Designing an antibody against clostridial PqqD

The target is coenzyme PQQ synthesis protein D (PqqD) from Clostridia, possibly a single domain of it. The site poses a mixed chemical problem: hydrophobic side chains from strands and helices lie among charged residues and exposed backbone, so a binder must cover greasy surface while finding partners for polar groups.

Target sequence: MIKREGRVKIKNMPNVTELAGEKVMVDFTHGKYFMLKGVGNDIWEMLEDEIEVDSIIERLLQEYEVEEEQCVGSTIKFLEQLEELEFIEGIV

Starting antibody Fv: VH: EVQLVESGGDLVKPGGSLKLSCAASGFDENDSSMSWVRQTPDKRLEWVATITTKTGITYYPDTVKGRFTISRDNAKNTLYLQMSSLKSEDTAMYYCTRDYVEGFLEFDVFAYWGQGTSVTVSS VL: NIMMTQSPSSLAVSAGEKVTMNCKSSQSLNDQQALLIIYAWYQQKPGQSPKLLIYWASKRFSGVPDRFTGSGSGTDFTLTISSVQTEDLAVYYCHQSLLALNSTFGGGTKLEIK

Co-folded model of the target and the binder:
């Protein structure tokens, strides 16, 4: 479970490549891939070994004209998707 | 509500041309790949074309390459399939499809399907 | 040039029975590209368009009942219905794709309820 007050870090680094101008994330261990869309690219580029979730949200609010509640919800949902794929893990 | 509505199916003679349309509505993200998939009278499914999102890159199997052209009009939220040099084996129900997008992830699967439009190529 | 072979081509079972249907790809698994193949299952009820059931070999699409399970690895993939319901009468298609570069359906398995 990812919370705004927590931190995240890379757990298993996926292979990232570009196909037809779209960023494609590849997990060779589980045989999965998907295309990374929109703001997801920006969030992925912010991920480091460890980063506060709130720092990600603050950067997005500075870059985009979006309601804070919407930004928080979308960001946490995306990070939870990455955690389910075991690319990242949450740290309290 | 997510909807895909195909139109333009007709009876045409071999060698003829036809343009199919697919009106898309209700998608939170309008930036995902769309495809055409056809179902022949024997109920087999065959992929016939894909157009990617912003880049507009197109892909076709050898069976239709050079004869079919997929395109989209983002302003009208409409996907097209221009078919030329039609053959009897192109007779099928043509479905418009769209990839699954969840949040910021797009999955290469036919997640949403229209009702189809029927194309018959016969003398 | 990947071929997908489904078996059986048809079967009939009583409601409540377990059903297993199989899909085999002609693609070799030792190829790096073979590791990127997405396997999916589609259901087509009479008079309806196909619907996505399973993607990534085993993940249920939204709204798909728990009785549907996808499994398999390599070139051999399975759709299981743990307790068949009368509304499951349909043709089931397996499908593979590789980054929109290749997209191939199996020939289908017709499920009938006795």
């Amino acid at each position: 479970m990812i919370k705004r007050e927590g931190r995240v870090k890379i757990k298993n680094m996926p292979n990232v490549t570009e196909l037809a101008g779209e960023k494609v994330m590849v997990d060779f261990t589980h045989g999965k891939y998907f295309m990374l869309k929109g703001v997801g690219n920006d969030i992925w580029e912010m991920l480091e070994d460890e980063i506060e979730v709130d720092s990600i949200i603050e950067r997005l609010l500075q870059e985009y004209e979006v309601e804070e509640e919407q930004c928080v919800g979308s960001t946490i949902k995306f990070l939870e998707q990455l955690e389910e794929l075991e690319f990242i893990e949450g740290i309290v | 509500e997510v909807q895909l509505v195909e139109s333009g199916g007709d009876l045409v003679k071999p060698g003829g041309s036809l343009k199919l349309s697919c009106a898309a509505s209700g998608f939170d993200e309008n930036d995902s790949s769309m495809s055409w998939v056809r179902q022949t009278p024997d109920k087999r499914l065959e992929w016939v074309a894909t157009i990617t999102t912003k880049t507009g890159i197109t892909y076709y199997p050898d069976t239709v390459k050079g004869r079919f052209t997929i395109s989209r009009d983002n302003a009208k939220n409409t996907l097209y399939l221009q078919m030329s040099s039609l053959k009897s084996e192109d007779t099928a129900m043509y479905y418009c499809t769209r990839d699954y997008v969840e949040g910021f992830l797009e999955f290469d699967v036919f997640a949403y399907w229209g009702q189809g439009t029927s194309v018959t190529v016969s003398s | 040039n990947i071929m997908m072979t489904q078996s059986p081509s048809s079967l009939a079972v009583s409601a409540g029975e377990k059903v297993t249907m199989n899909c085999k790809s002609s693609q070799s698994l030792n190829d790096q590209q073979a590791l990127l193949i997405i396997y999916a299952w589609y259901q087509q009820k009479p008079g309806q368009s196909p619907k996505l059931l399973i993607y990534w070999a085993s993940k249920r699409f939204s709204g798909v009942p728990d009785r549907f399970t996808g499994s398999g690895s390599g070139t051999d993939f399975t759709l299981t219905i743990s307790s068949v319901q009368t509304e499951d009468l349909a043709v089931y298609y397996c499908h593979q794709s590789l980054l929109a570069l290749n997209s191939t359906f199996g020939g289908g398995t017709k499920l009938e309820i006795k």

All structures here are predictions, and every change in binding is a computer model's estimate, not a measurement. H: and L: mark the antibody's heavy and light chains, each numbered sequentially, and residues without a prefix belong to the target. Each step makes one mutation in the parent, the best design so far.

What does L:A100Y, in CDR-L3, do?

Result: Computed binding goes up. L:Ala100 has no steady contact with the target, whereas the tyrosine reaches Met35, and neighbouring L:Leu99 gains Val24. The large ring probably covers hydrophobic strand surface that a methyl group cannot reach. This design becomes the parent.

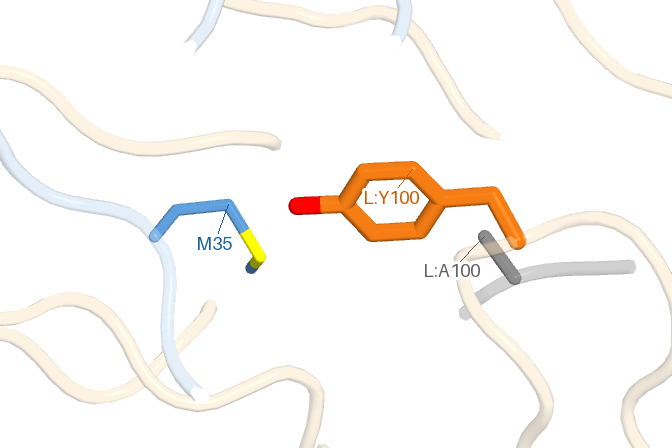
L:A100Y beside Met35, with the old side chain in gray, the new one in orange and target residues in blue. The close-ups each come from a single predicted structure, whose polar contacts are dashed; the text counts only contacts that most of the models share.

What happens when H:E102Q turns an acid in CDR-H3 into an amide?

Result: Computed binding goes down sharply. H:Glu102 lies against Lys77 on a target helix, while glutamine loses that contact and only grazes Gln81. The two side chains are similar in size, which points to the negative charge as what suits this spot. L:Gln32 gains Phe28, but the parent stays.

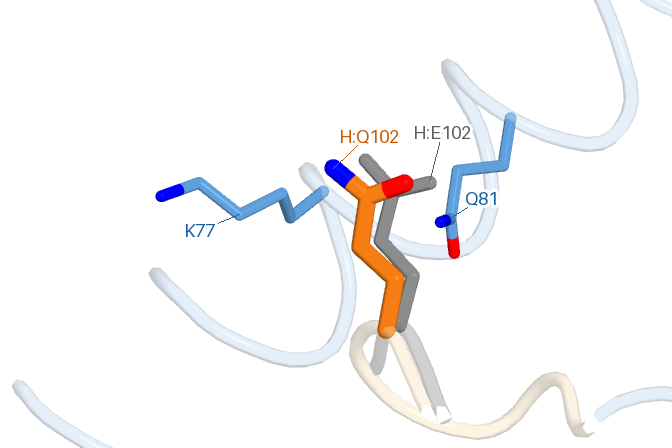
H:E102Q with target Lys77 and Gln81.

How does H:L105F, an aromatic ring in CDR-H3, fare?

Result: It is predicted to be deleterious and is dropped. H:Leu105 sits between strand residue Phe34 and helix residues Phe78 and Gln81. Phenylalanine keeps these and adds Leu36 and Leu82, so the longer contact list does not explain the loss. The rigid ring may fit the space awkwardly.

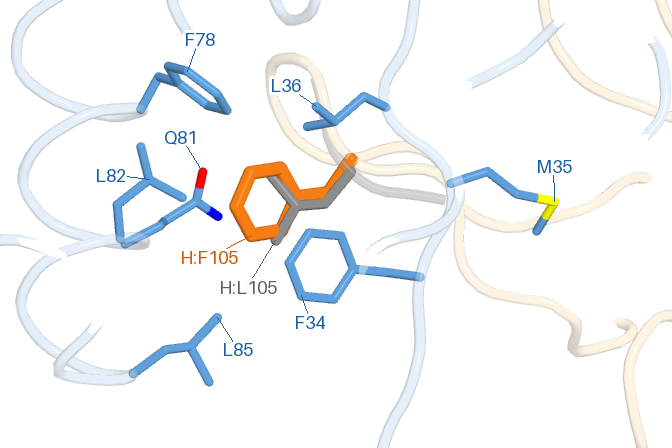
H:L105F among target Phe34, Leu36, Phe78, Gln81 and Leu82.

What comes of shortening a CDR-L1 side chain with L:L35V?

Result: The mutation is predicted to be neutral. Leucine only brushes Phe28, Gly31 and Lys32. Valine rests against Phe28, but L:Leu36 gives up that ring and touches Tyr33, so the changes may cancel out. The parent keeps leucine.

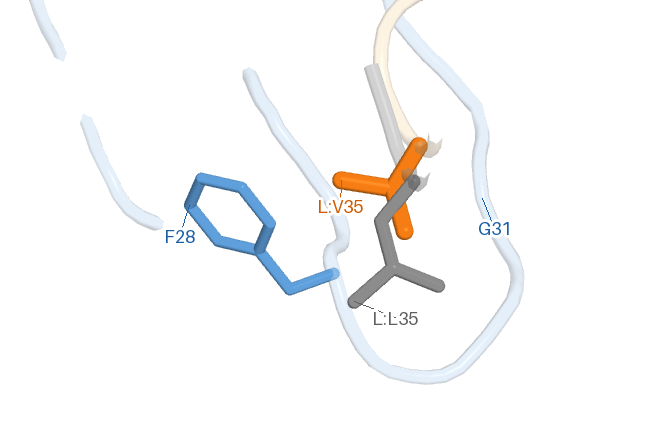
L:L35V near target Phe28 and Gly31.

What about H:D108V, a hydrophobic replacement in CDR-H3?

Result: Computed binding goes down. H:Asp108 both touches Tyr33 and hydrogen-bonds to it. Valine keeps the touch and adds Met35, but its side chain cannot form the bond, which seems to matter more. Aspartate stays.

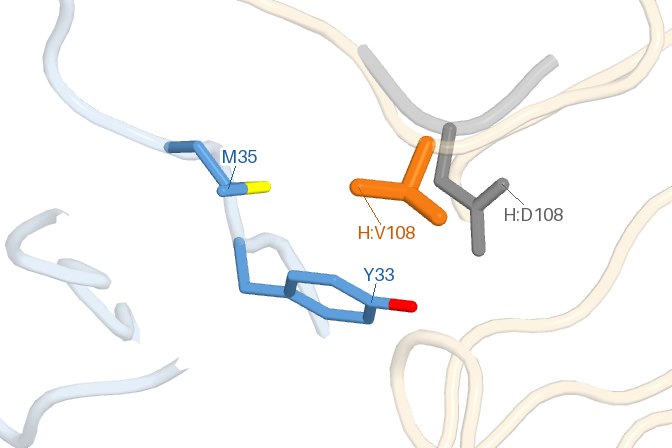
H:D108V with target Tyr33 and Met35.

How does the charge reversal H:E106R, in CDR-H3, turn out?

Result: It is predicted to be strongly deleterious and is discarded. H:Glu106 forms a salt bridge with Lys37 and a backbone hydrogen bond with Met35. Arginine keeps the backbone bond and pairs with Glu22 instead, but it still lies against Lys37, where like charges probably repel. Contacts shift elsewhere too: at Ala20, H:Tyr59 takes over from the H:Thr55 hydrogen bond and the H:Ile57 contact, while L:Leu36 loses Phe28.

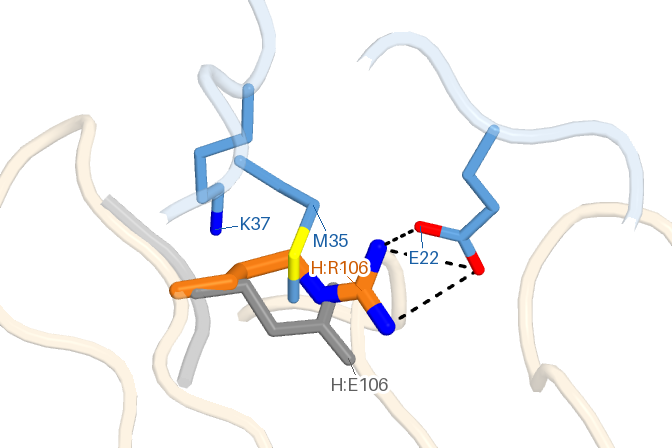
H:E106R with target Glu22, Met35 and Lys37.

What follows from enlarging a CDR-H3 ring with H:F104W?

Result: Computed binding stays about level. H:Phe104 nestles among helix residues Val39, Gly40, Ile43, Ser74 and Phe78, and its backbone bonds to that of Lys37. Tryptophan preserves all this and also touches Lys37 and Thr75. The pocket appears to accept the larger ring without rewarding it, so phenylalanine remains.

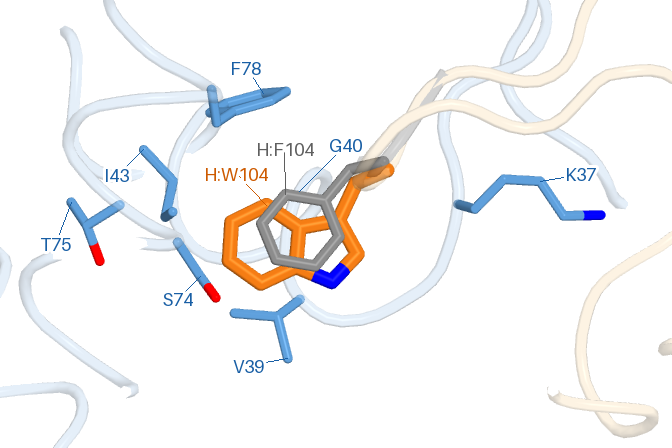
H:F104W among target Lys37, Val39, Gly40, Ile43, Ser74, Thr75 and Phe78.

What is the effect of H:E102L, a nonpolar side chain in CDR-H3?

Result: Computed binding goes down steeply, and the parent stands. Like glutamine, leucine loses Lys77 and makes only glancing contact with Gln81. A new salt bridge from L:Lys59 to Glu84 does not compensate. With polar and nonpolar replacements faring alike, the missing charge is the likeliest cause.

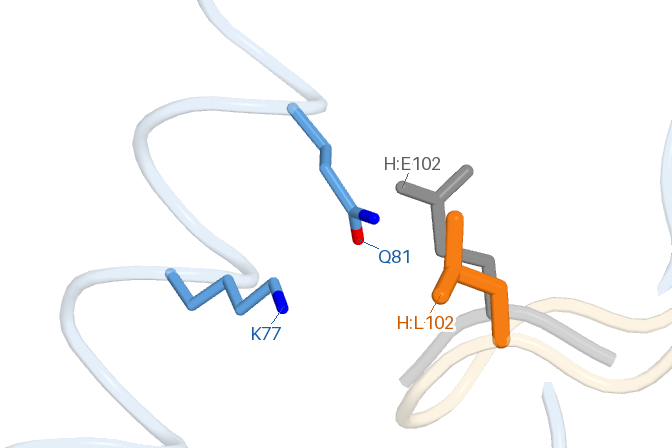
H:E102L with target Lys77 and Gln81.

What does removing a methyl group in CDR-H2 with H:T55S do?

Result: The prediction is neutral. Serine keeps threonine's hydrogen bond to the backbone of Ala20, in a target loop, and sits against that residue, while L:Tyr100 picks up Leu19. The shared hydroxyl appears sufficient and the methyl dispensable. Threonine is retained.

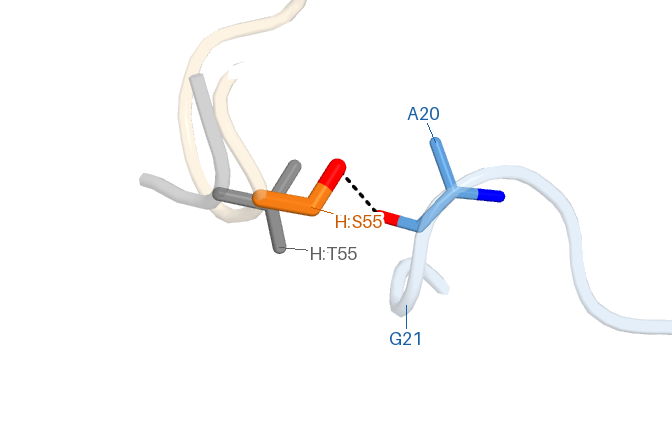
H:T55S beside target Ala20 and Gly21.

How does H:D108K, a positive charge in CDR-H3, perform?

Result: This mutation is predicted to be deleterious and is not kept. Lysine still lies against Tyr33 but lacks aspartate's hydrogen bond, and L:Leu99 loses Val24. Lysine's amine cannot accept a hydrogen bond as a carboxylate can, which may account for the decline.

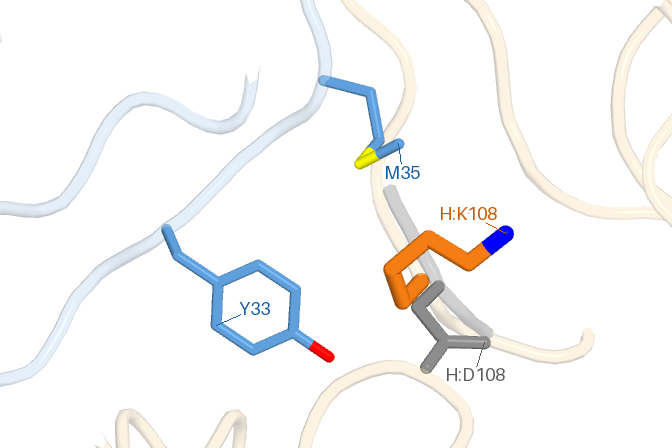
H:D108K with target Tyr33 and Met35.

And H:D108N, which keeps the shape but removes the charge?

Result: Computed binding goes down, leaving the parent in place. Asparagine touches Tyr33, yet the hydrogen bond disappears even though an amide could form one. L:Leu36 also trades Phe28 for Tyr33, and L:Leu99 loses Val24. Valine, lysine and asparagine all lose the same bond, suggesting that it depends on the carboxylate.

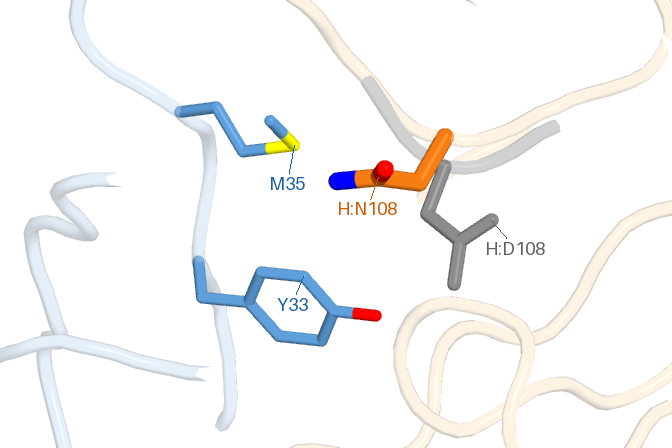
H:D108N with target Tyr33 and Met35.

What happens with H:L105V, a smaller aliphatic residue in CDR-H3?

Result: Computed binding goes down by a large margin. Valine keeps Phe34 and Phe78 but no longer reaches Gln81, and probably leaves the space underfilled. L:Ile38 gains Lys32, but the variant is set aside.

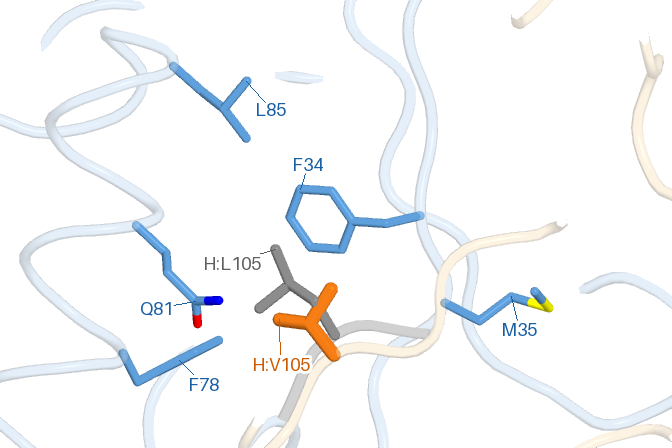
H:L105V among target Phe34, Phe78 and Gln81.

What if H:L105D puts an acid at the same position?

Result: The mutation is predicted to be strongly deleterious and is dropped. The model cannot place this variant on the target reliably, so its contacts are unknown. Burying a carboxylate where leucine meets Phe34 and Phe78 would plausibly cost hydration with little in return.

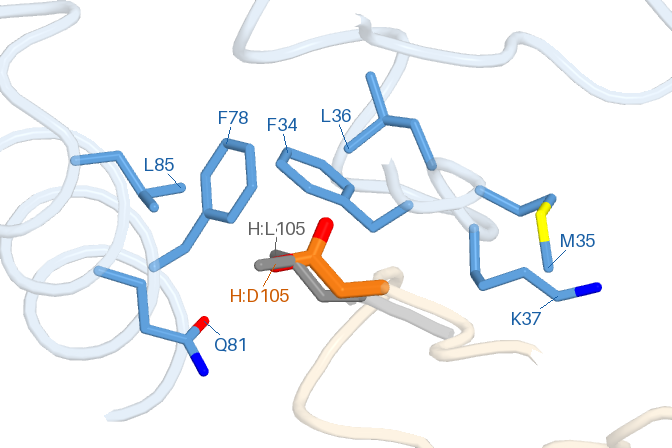
H:L105D, laid onto the parent's pose, among target Phe34, Phe78 and Gln81.

How does trimming CDR-L3 with L:L99V play out?

Result: Computed binding goes down. Valine keeps leucine's contacts with Leu19 and Tyr33, including the backbone hydrogen bond to Tyr33, but falls short of Val24. H:Thr55 also loses its bond to Ala20, so the cost may be partly indirect. Leucine is kept.

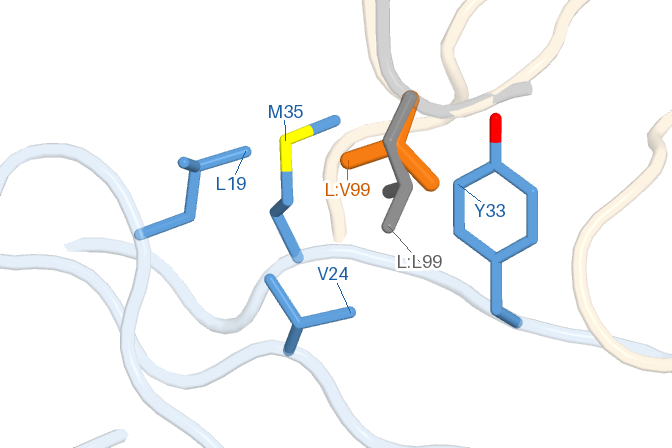
L:L99V with target Leu19, Val24 and Tyr33.

What comes of H:L105I, which moves the branch point of a CDR-H3 side chain?

Result: It is predicted to be beneficial and is carried forward. Isoleucine touches the same Phe34, Phe78 and Gln81 as leucine, so its own contacts do not explain the gain. Elsewhere, L:Tyr100 takes over Leu19 and Val24 from L:Leu99, H:Thr55 settles against Ala20, and H:Phe107 leaves Phe34. Given the valine and phenylalanine results, leucine's volume seems to suit this space, with isoleucine's shape perhaps seating the loops better.

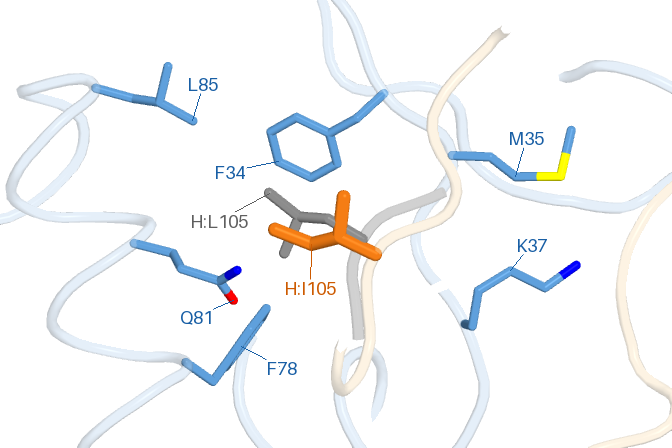
H:L105I among target Phe34, Phe78 and Gln81.

The best design overall combines L:A100Y and H:L105I. Its computed binding is far above that of the start, and its interface is modelled with confidence.

Final sequence: VH: EVQLVESGGDLVKPGGSLKLSCAASGFDENDSSMSWVRQTPDKRLEWVATITTKTGITYYPDTVKGRFTISRDNAKNTLYLQMSSLKSEDTAMYYCTRDYVEGFIEFDVFAYWGQGTSVTVSS VL: NIMMTQSPSSLAVSAGEKVTMNCKSSQSLNDQQALLIIYAWYQQKPGQSPKLLIYWASKRFSGVPDRFTGSGSGTDFTLTISSVQTEDLAVYYCHQSLLYLNSTFGGGTKLEIK

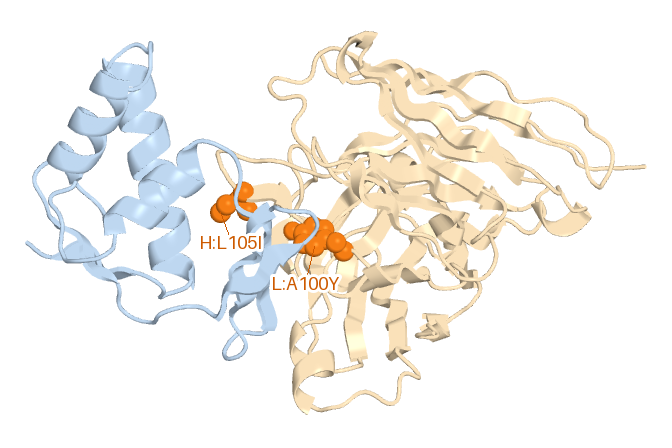
The final complex, with the target in pale blue, the antibody in pale orange and the side chains changed by L:A100Y and H:L105I as orange spheres.

What does this target want from a binder?

The predictions favor a CDR-H3 with hydrophobic residues framed by acids. H:104 takes phenylalanine or tryptophan in the helical pocket, and H:105 does best with isoleucine against Phe34 and Phe78. H:Glu102 and H:Glu106 form salt bridges with Lys77 and Lys37 in the final model, H:Asp108 hydrogen-bonds to Tyr33, and the loop's backbone pairs with Met35 and Lys37.

On the light chain, they favor leucine over valine at L:99, and tyrosine at L:100, which ends up covering Leu19, Val24, Tyr33 and Met35 and bonding to the Met35 backbone. L:35 accepts leucine or valine, and H:55 either small hydroxyl side chain. The changes to avoid, by these predictions, are neutralizing or reversing the interface acids and putting a smaller, aromatic or charged residue at H:105. Extra contacts alone do not guarantee better computed binding.